The target is Group 1 truncated hemoglobin from Actinomycetes: MGEDTSDYERIGGGEAVRQVVGRFYELVLADPELADYFVGSDLVRLKRHQALLISQVLGGPAEYDGRALGAAHRGMGISSEHFGRVVVHLVAALREARVSEDIIGRVGDVLGGTKTEIVEA

The starting antibody Fv, numbered sequentially along each chain: VH: QVQLVQSGAEVKKPGASVKVSCKASGYTFTDYSIHWVRQAPGQGLEWMGYIIPKRGNTKYHQNFKDRVTMTRDTSISTAYMELSRLRSDDTAVYYCARLLRVGGILVAFEYWGQGTTVTVSS VL: DIVMSQSPSSLSASVGDRVTITCKSSQSVYDDDLNKNYLAWYQQKPGKSPKLLIYWASSLQSGVPDRFSGSGSGTDFTLTISSLQPEDFATYYCQQAFGALTFGQGTKLEIK

Folding the sequences together gives this model.
């Protein structure tokens, strides 16, 4: 049933989300403009929270509070410009996983809503 | 050759502040964070935090958050660490350090300043 | 914070000996997405700043003699000096970067 199939199920469920998040952080940690933000951060917690957020956005089984993502990133001092770079890397990771552009657009919309929880201006 | 050259030794009284400088050379100063690590006499190493010189944003370890201020002057490729409300247990050698990048990923402290001895005594 | 525990706290050895120093972390420092352990080893001589020996648990830093090697994964790590030299008298520290950066308490190596 196409109507019963979530975006989460369409891309391969929890395993696909975990692979996307892993690839995303690989790209972020290798980016000279971003890497320093993540030194001294609990990457396991950050990756877990990001996976739960993406799963929920895609209609998966996870319930996720975006405030927990903000709390995990709080104090990193990520600028609006660098938040934009973070989004570019997530889009790249989603495309590498062959996620459709309409699903990527939906994830982007949700991430736009979390920006105020992550960016400390 | 990458070098981090720190300011000289300081003697302070309890309650005072100290500001240690770290002048970088041999690389593009704004491309790497500068970290601060201290070592009390006969003790191990304690990470204090970092500054990202390009925008001046900082991350402090919770133990120092209320008393440390890290700044920089990009025009002279120099980072600063200021510790206020000094106590006798702040007596230590203070190092600046820069991370090694391997495959774009930051892994470990490759470059260290020579250290700045700060003595806090009545 | 992740606690790094080194053992022994000190040891004495002769030139030519094989020396091992261990480091245990209070939680895993292995990143399964990168397939890397965020574990480094440093050498520090009296009055000097630390010198990086090993990164990613087992990768030898440029310019470090190959008698130094690192091994281990997750929570248990070992630094080995295969044939001790007079210049290896120093204190050795492990360090993790999986979370807020923390160092072991140090292992003082004395040459007999």

All structures and binding effects described here were computed, and none was measured.

## Variant 1: VH N57S

The swap VH N57S was predicted to weaken binding. Asn57 had only grazed target Tyr37, Met76 and Gly77, and the serine version gave no reliable model of the complex, so the contacts left the loss unexplained. The starting design remained the parent, the best design so far.

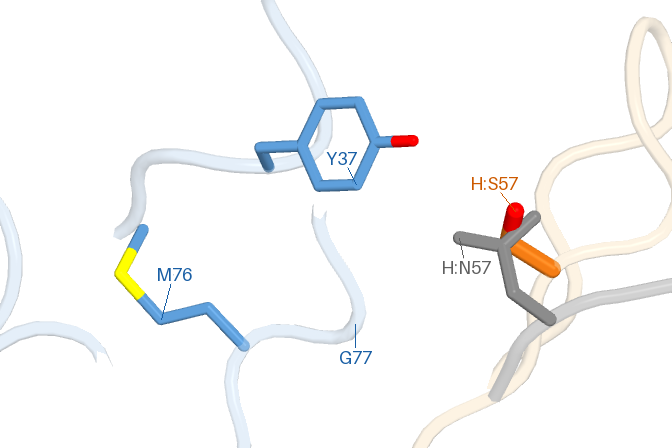
VH N57S near target Tyr37, Met76 and Gly77, with the old side chain gray, the new one orange and target residues blue. These views use one predicted model apiece and draw its polar contacts as dashes; the discussion ignores those that don't recur across predictions.

## Variant 2: VH L99A

With VH L99A, predicted affinity was lower, and the parent stayed. Leu99 had rested against target Val39. The variant could not be placed with confidence, but alanine was probably too short to cover that hydrophobic side chain.

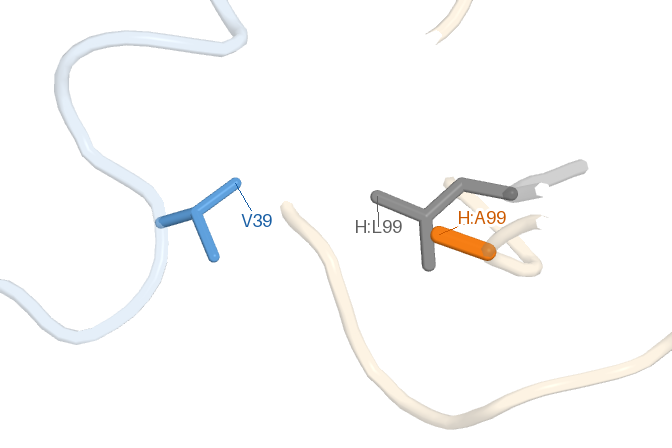
VH L99A beside target Val39.

## Variant 3: VH R55N + VL F98M

VH R55N + VL F98M was expected to enhance affinity greatly and became the parent. VH Arg55 had touched target Ser79 and formed a salt bridge with Glu81, whereas the shorter asparagine hydrogen-bonded to target Tyr37. VL Phe98 had leaned on target Val44, while methionine only brushed target residues 41 to 44.

Nearby, VH Tyr50 and Asn57 gained hydrogen bonds to the backbones of target Val39 and Gly77, respectively, and VH Lys59 traded its bond to target Ser41 for contact with Gly40. A better-seated CDR-H2 may explain the gain, though neither swap was tested alone.

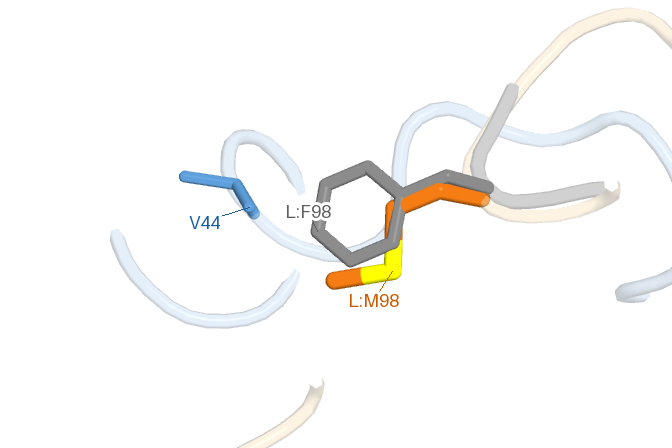
VL F98M beside target Val44.

## Variant 4: VH R101I + VL L34H

VH R101I + VL L34H was predicted to impair binding severely and was dropped. VH Arg101 had lain against target Pro32, and VL Leu34 against target Glu26. Branched isoleucine and a histidine ring may have fitted those surfaces poorly, but no dependable structure showed this.

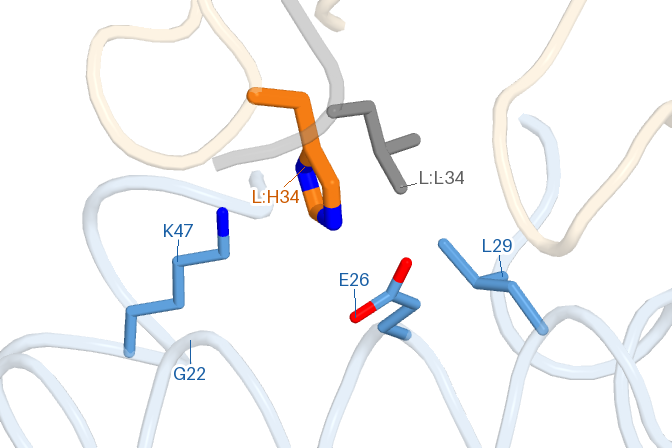
VL L34H among target Gly22, Glu26, Leu29 and Lys47.

## Variant 5: VH N57Y + VL L101W

Predicted affinity fell sharply with VH N57Y + VL L101W, leaving the parent in place. VH Asn57 had bonded to the backbone of target Gly77, and VL Leu101 had just reached target Val39. The new binding geometry was uncertain, and either large ring could have crowded the interface.

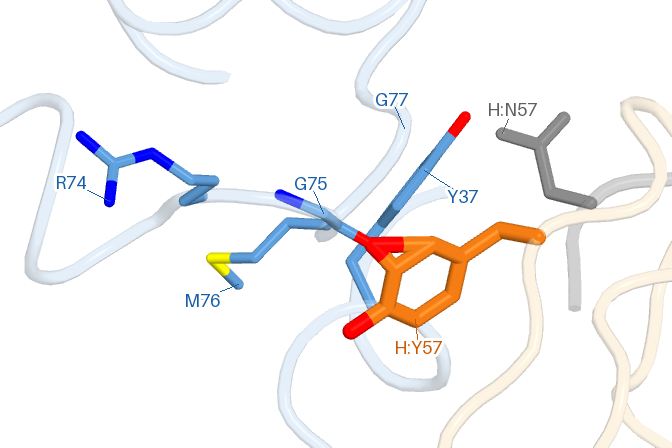
VH N57Y near target Tyr37 and Arg74 through Gly77.

## Variant 6: VH S33E + VL L101Y

The variant with VH S33E + VL L101Y was expected to be a much weaker binder and was set aside. VH Ser33 had held target Asp36 through both backbone and side-chain hydrogen bonds. No trustworthy complex emerged, but glutamate would plausibly repel that aspartate. VL Tyr101 also put bulk where leucine had skimmed target Val39.

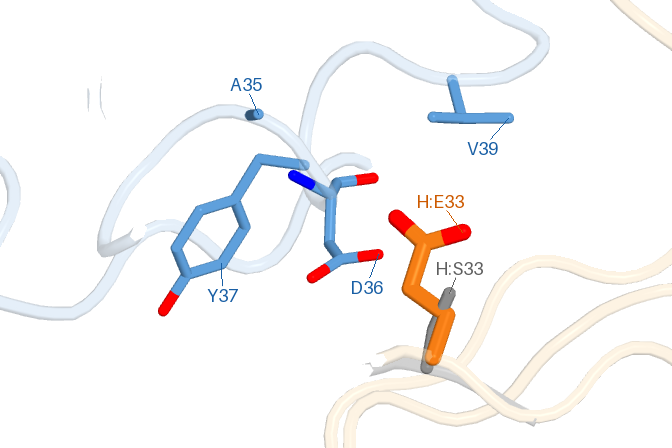
VH S33E overlaid on the parent's pose, with target Ala35, Asp36, Tyr37 and Val39.

## Variant 7: VH R101W + VL L34K

VH R101W + VL L34K was predicted to weaken binding greatly, so the parent stood. These swaps replaced the residues touching target Pro32 and Glu26. Lysine near a glutamate might look attractive, but the model was too uncertain to show a salt bridge or assign blame.

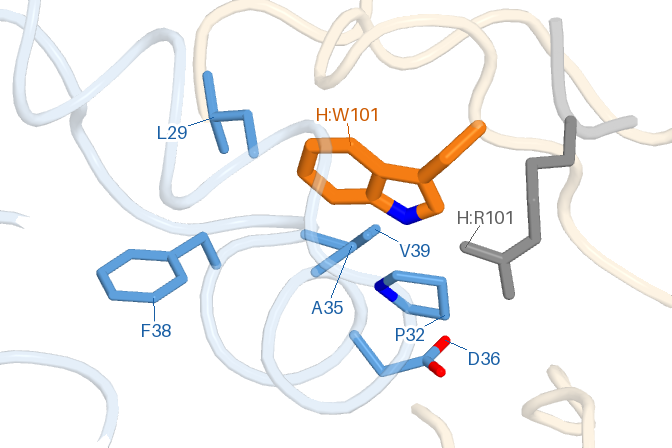
VH R101W overlaid on the parent's pose, near target Pro32, Ala35 and Asp36.

## Variant 8: VH R101K + G104V

VH R101K + G104V gave far lower predicted affinity and was not kept. Lysine preserved the charge of VH Arg101 but changed the shape offered to target Pro32. VH Gly104 had sat at the edge of target Leu29, Ala30 and Ala35. Valine there may have strained the loop, though the complex could not be modelled reliably.

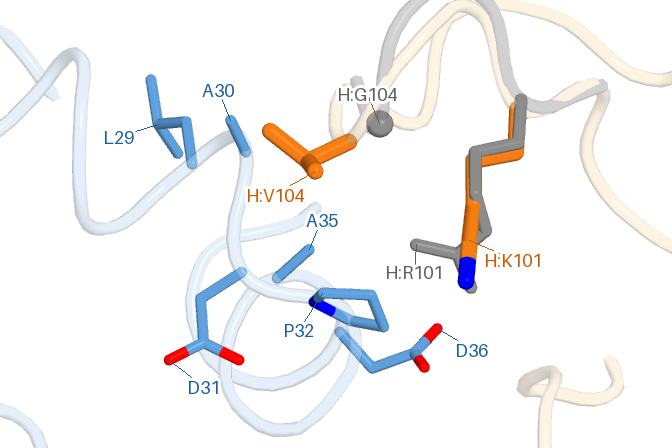
VH R101K + G104V overlaid on the parent's pose, near target Leu29, Ala30, Pro32 and Ala35.

## Variant 9: VH Y50E + I52Y

VH Y50E + I52Y was expected to reduce affinity sharply and was discarded. VH Tyr50 had covered target Val39 and bonded to the backbones of Asp36, Tyr37 and Val39, while VH Ile52 nestled against target Asp36 and Tyr37. With no firm structure to inspect, losing the ring at 50 and crowding at 52 were both plausible causes.

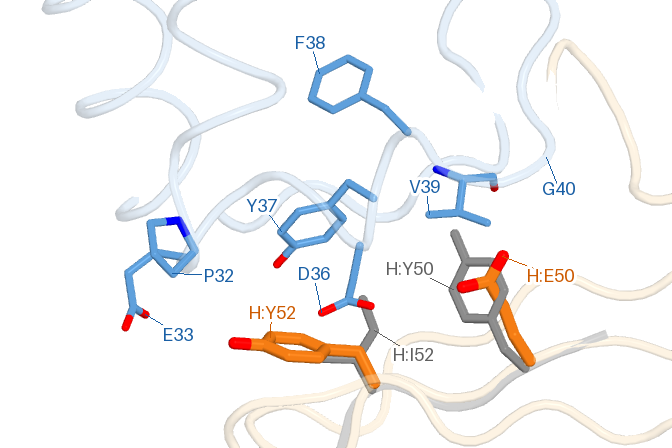
VH Y50E + I52Y overlaid on the parent's pose, near target Asp36, Tyr37 and Val39.

## Variant 10: VH I105L + VL L34R

For VH I105L + VL L34R, predicted affinity was much lower, and the parent was retained. VH residue 105 shifted from target Ala30 to Leu29. VL Arg34 kept leucine's contact with target Glu26, added a bond to its backbone and reached target Leu29. These added contacts did not explain the loss.

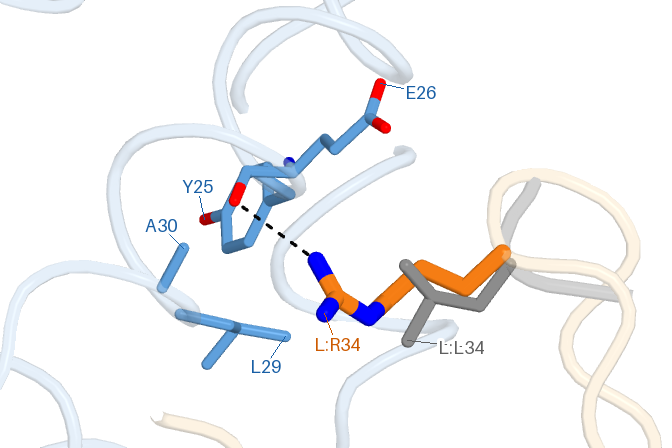
VL L34R with target Tyr25, Glu26, Leu29 and Ala30.

## Variant 11: VL A97S

VL A97S was predicted to impair binding heavily and was left behind. Ala97 had no stable contact with the target, and the variant's placement was unresolved. The added hydroxyl may have acted indirectly by disturbing CDR-L3.

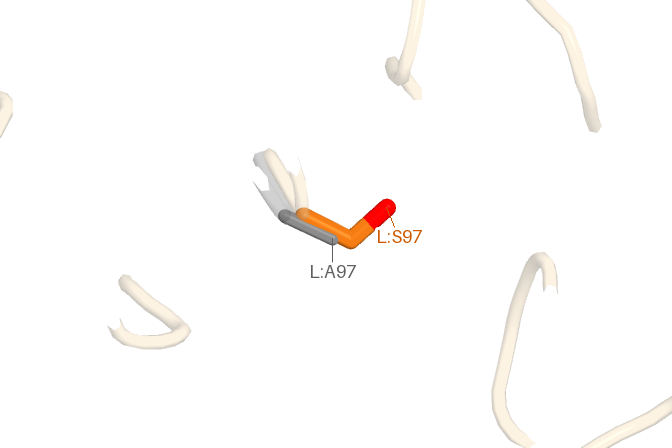
VL A97S overlaid on the parent's pose, with no target residue close enough to draw.

## Variant 12: VH N57V + G103K

VH N57V + G103K was predicted to strengthen binding and became the parent. VH Val57 gave up asparagine's hydrogen bond to the backbone of target Gly77 and instead fitted against target Tyr37 and Gly77. VH Gly103 had grazed target Ala30, while lysine found no lasting partner. Nonpolar contact with the tyrosine may have helped, but the two effects were not separated.

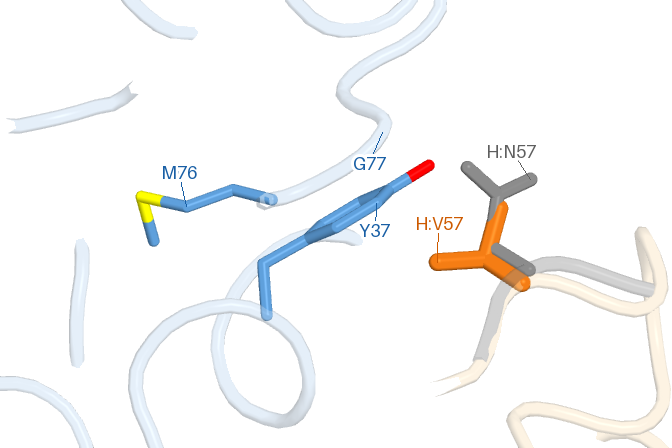
VH N57V beside target Tyr37, Met76 and Gly77.

## Variant 13: VH S33R + L106N

VH S33R + L106N was expected to make a far weaker binder, so neither swap carried forward. VH Ser33 had bonded to target Asp36, and VH Leu106 had covered target Ala35 and Asp36. No convincing arrangement was found. Despite its complementary charge, arginine may have been too large, and asparagine offered less nonpolar surface than leucine.

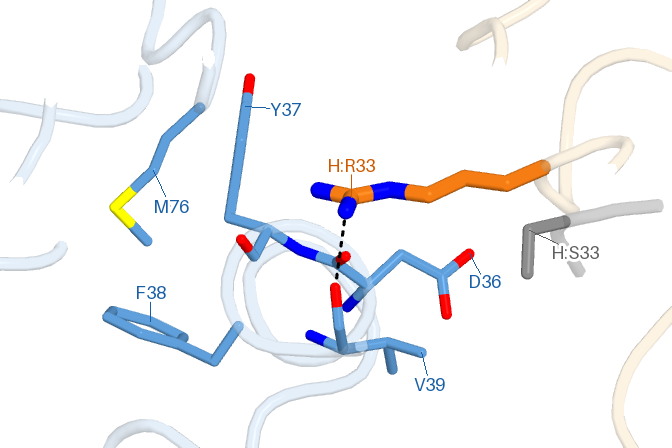
VH S33R near target Asp36 through Val39 and Met76.

## Variant 14: VL D33S + M98L

VL D33S + M98L left predicted affinity about the same, and the parent stayed. VL Ser33 remained against target Gly22, bonded to its backbone and replaced the salt bridge to target Lys47 with a hydrogen bond. VL Asp32 picked up a bridge to that lysine, perhaps compensating. VL Leu98 met target Leu43 more firmly than methionine had, while VH Ser33 lost its backbone bond to target Asp36.

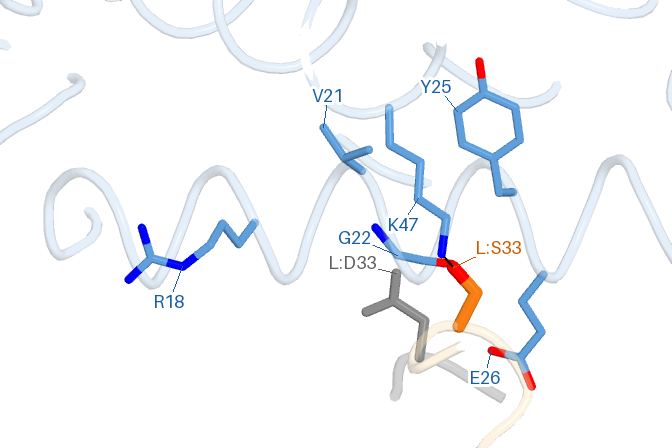
VL D33S near target Gly22, Tyr25 and Lys47.

## Variant 15: VL Y38W

VL Y38W was predicted to improve binding and joined the parent. Both rings lay against target Leu43, but with tryptophan, VL Asp31 gained packing and a hydrogen bond with target Tyr25, and VL Asp32 formed a salt bridge with target Lys47. The larger ring may have positioned CDR-L1 more favorably.

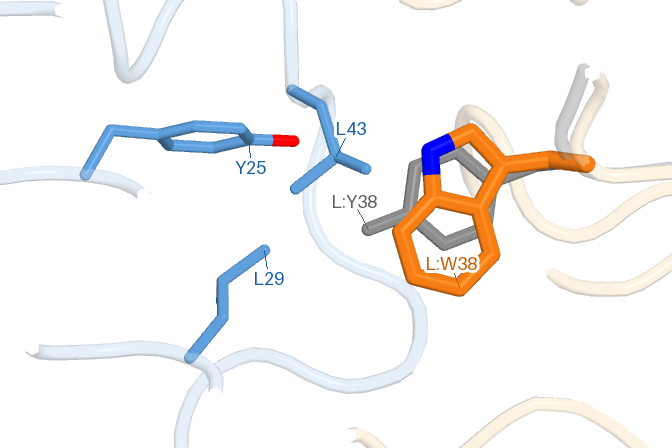
VL Y38W with target Tyr25, Leu29 and Leu43.

## Variant 16: VH V57N + I105V

Predicted affinity was essentially unchanged by VH V57N + I105V, and the pair was not adopted. VH Asn57 exchanged valine's packing for a hydrogen bond to target Tyr37, while VH Val105 still reached target Leu29 and Ala30. VH Ser33 lost its packing against target Asp36, and VH Tyr50 its bond to the backbone of target Tyr37. The tie suggested that valine at 57 was not essential.

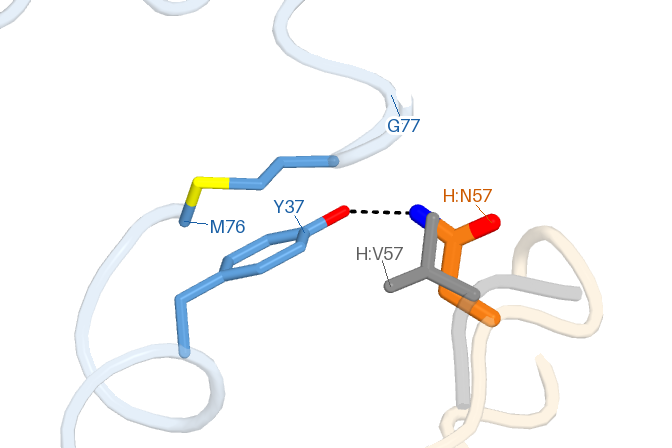
VH V57N beside target Tyr37, Met76 and Gly77.

## Variant 17: VL D31N

VL D31N was expected to reduce affinity greatly and was rejected. Asp31 had formed a salt bridge with target Lys47 and both touched and hydrogen-bonded to target Tyr25. Asparagine lost these interactions and merely skimmed target Leu29 and Leu43. VH Ile105 and Leu106 also lost contact with target Leu29 and Val39, respectively. Since the swap barely changed size, the missing charge was the likely cause.

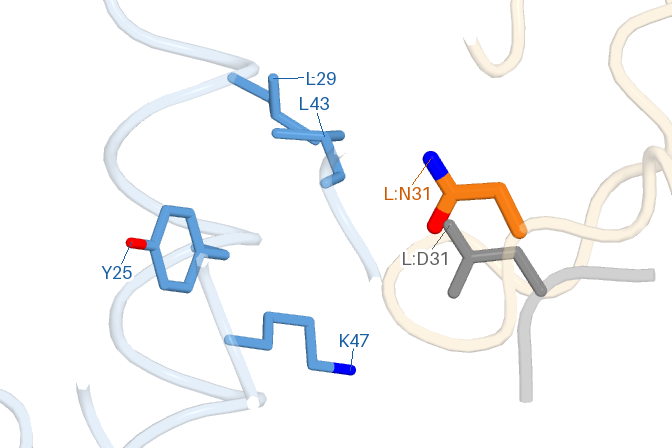
VL D31N among target Tyr25, Leu29, Leu43 and Lys47.

## What the predictions favored

The best design carried VH R55N + N57V + G103K and VL Y38W + F98M, and its predicted affinity was far higher than the starting design's.

Its sequence: VH: QVQLVQSGAEVKKPGASVKVSCKASGYTFTDYSIHWVRQAPGQGLEWMGYIIPKNGVTKYHQNFKDRVTMTRDTSISTAYMELSRLRSDDTAVYYCARLLRVKGILVAFEYWGQGTTVTVSS VL: DIVMSQSPSSLSASVGDRVTITCKSSQSVYDDDLNKNWLAWYQQKPGKSPKLLIYWASSLQSGVPDRFSGSGSGTDFTLTISSLQPEDFATYYCQQAMGALTFGQGTKLEIK

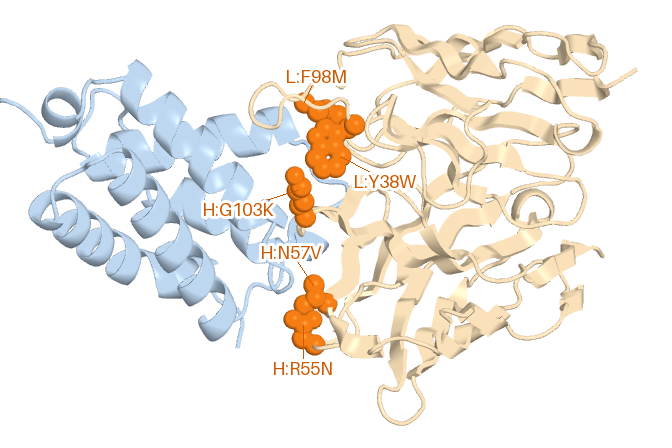
The final complex, with the target pale blue, the binder pale orange and side chains changed from the start as orange spheres.

On VH, the predictions favored a close fit around target Asp36, Tyr37 and Val39. That meant a small hydrogen-bonding Ser33, a Tyr50 that reached the target backbone, and hydrophobic Ile52, Leu99 and Leu106. Compact residues suited the edge of this patch, with asparagine at VH 55 and valine or asparagine at 57. VH Arg101 stayed against target Pro32.

On VL, they favored acidic residues at 31 to 33 facing target Lys47, with the clearest evidence for Asp31. VL Trp38 covered target Leu43, and VL Leu34 lay along target Tyr25 and Glu26.

Single swaps argued against neutralizing VL Asp31, shortening VH Leu99, or putting serine at VH 57 or VL 97. Paired swaps, with less certainty about the cause, warned against large charged residues at VH 33, bulky rings at VL 101, and replacing VH Tyr50, VH Arg101 or VL Leu34.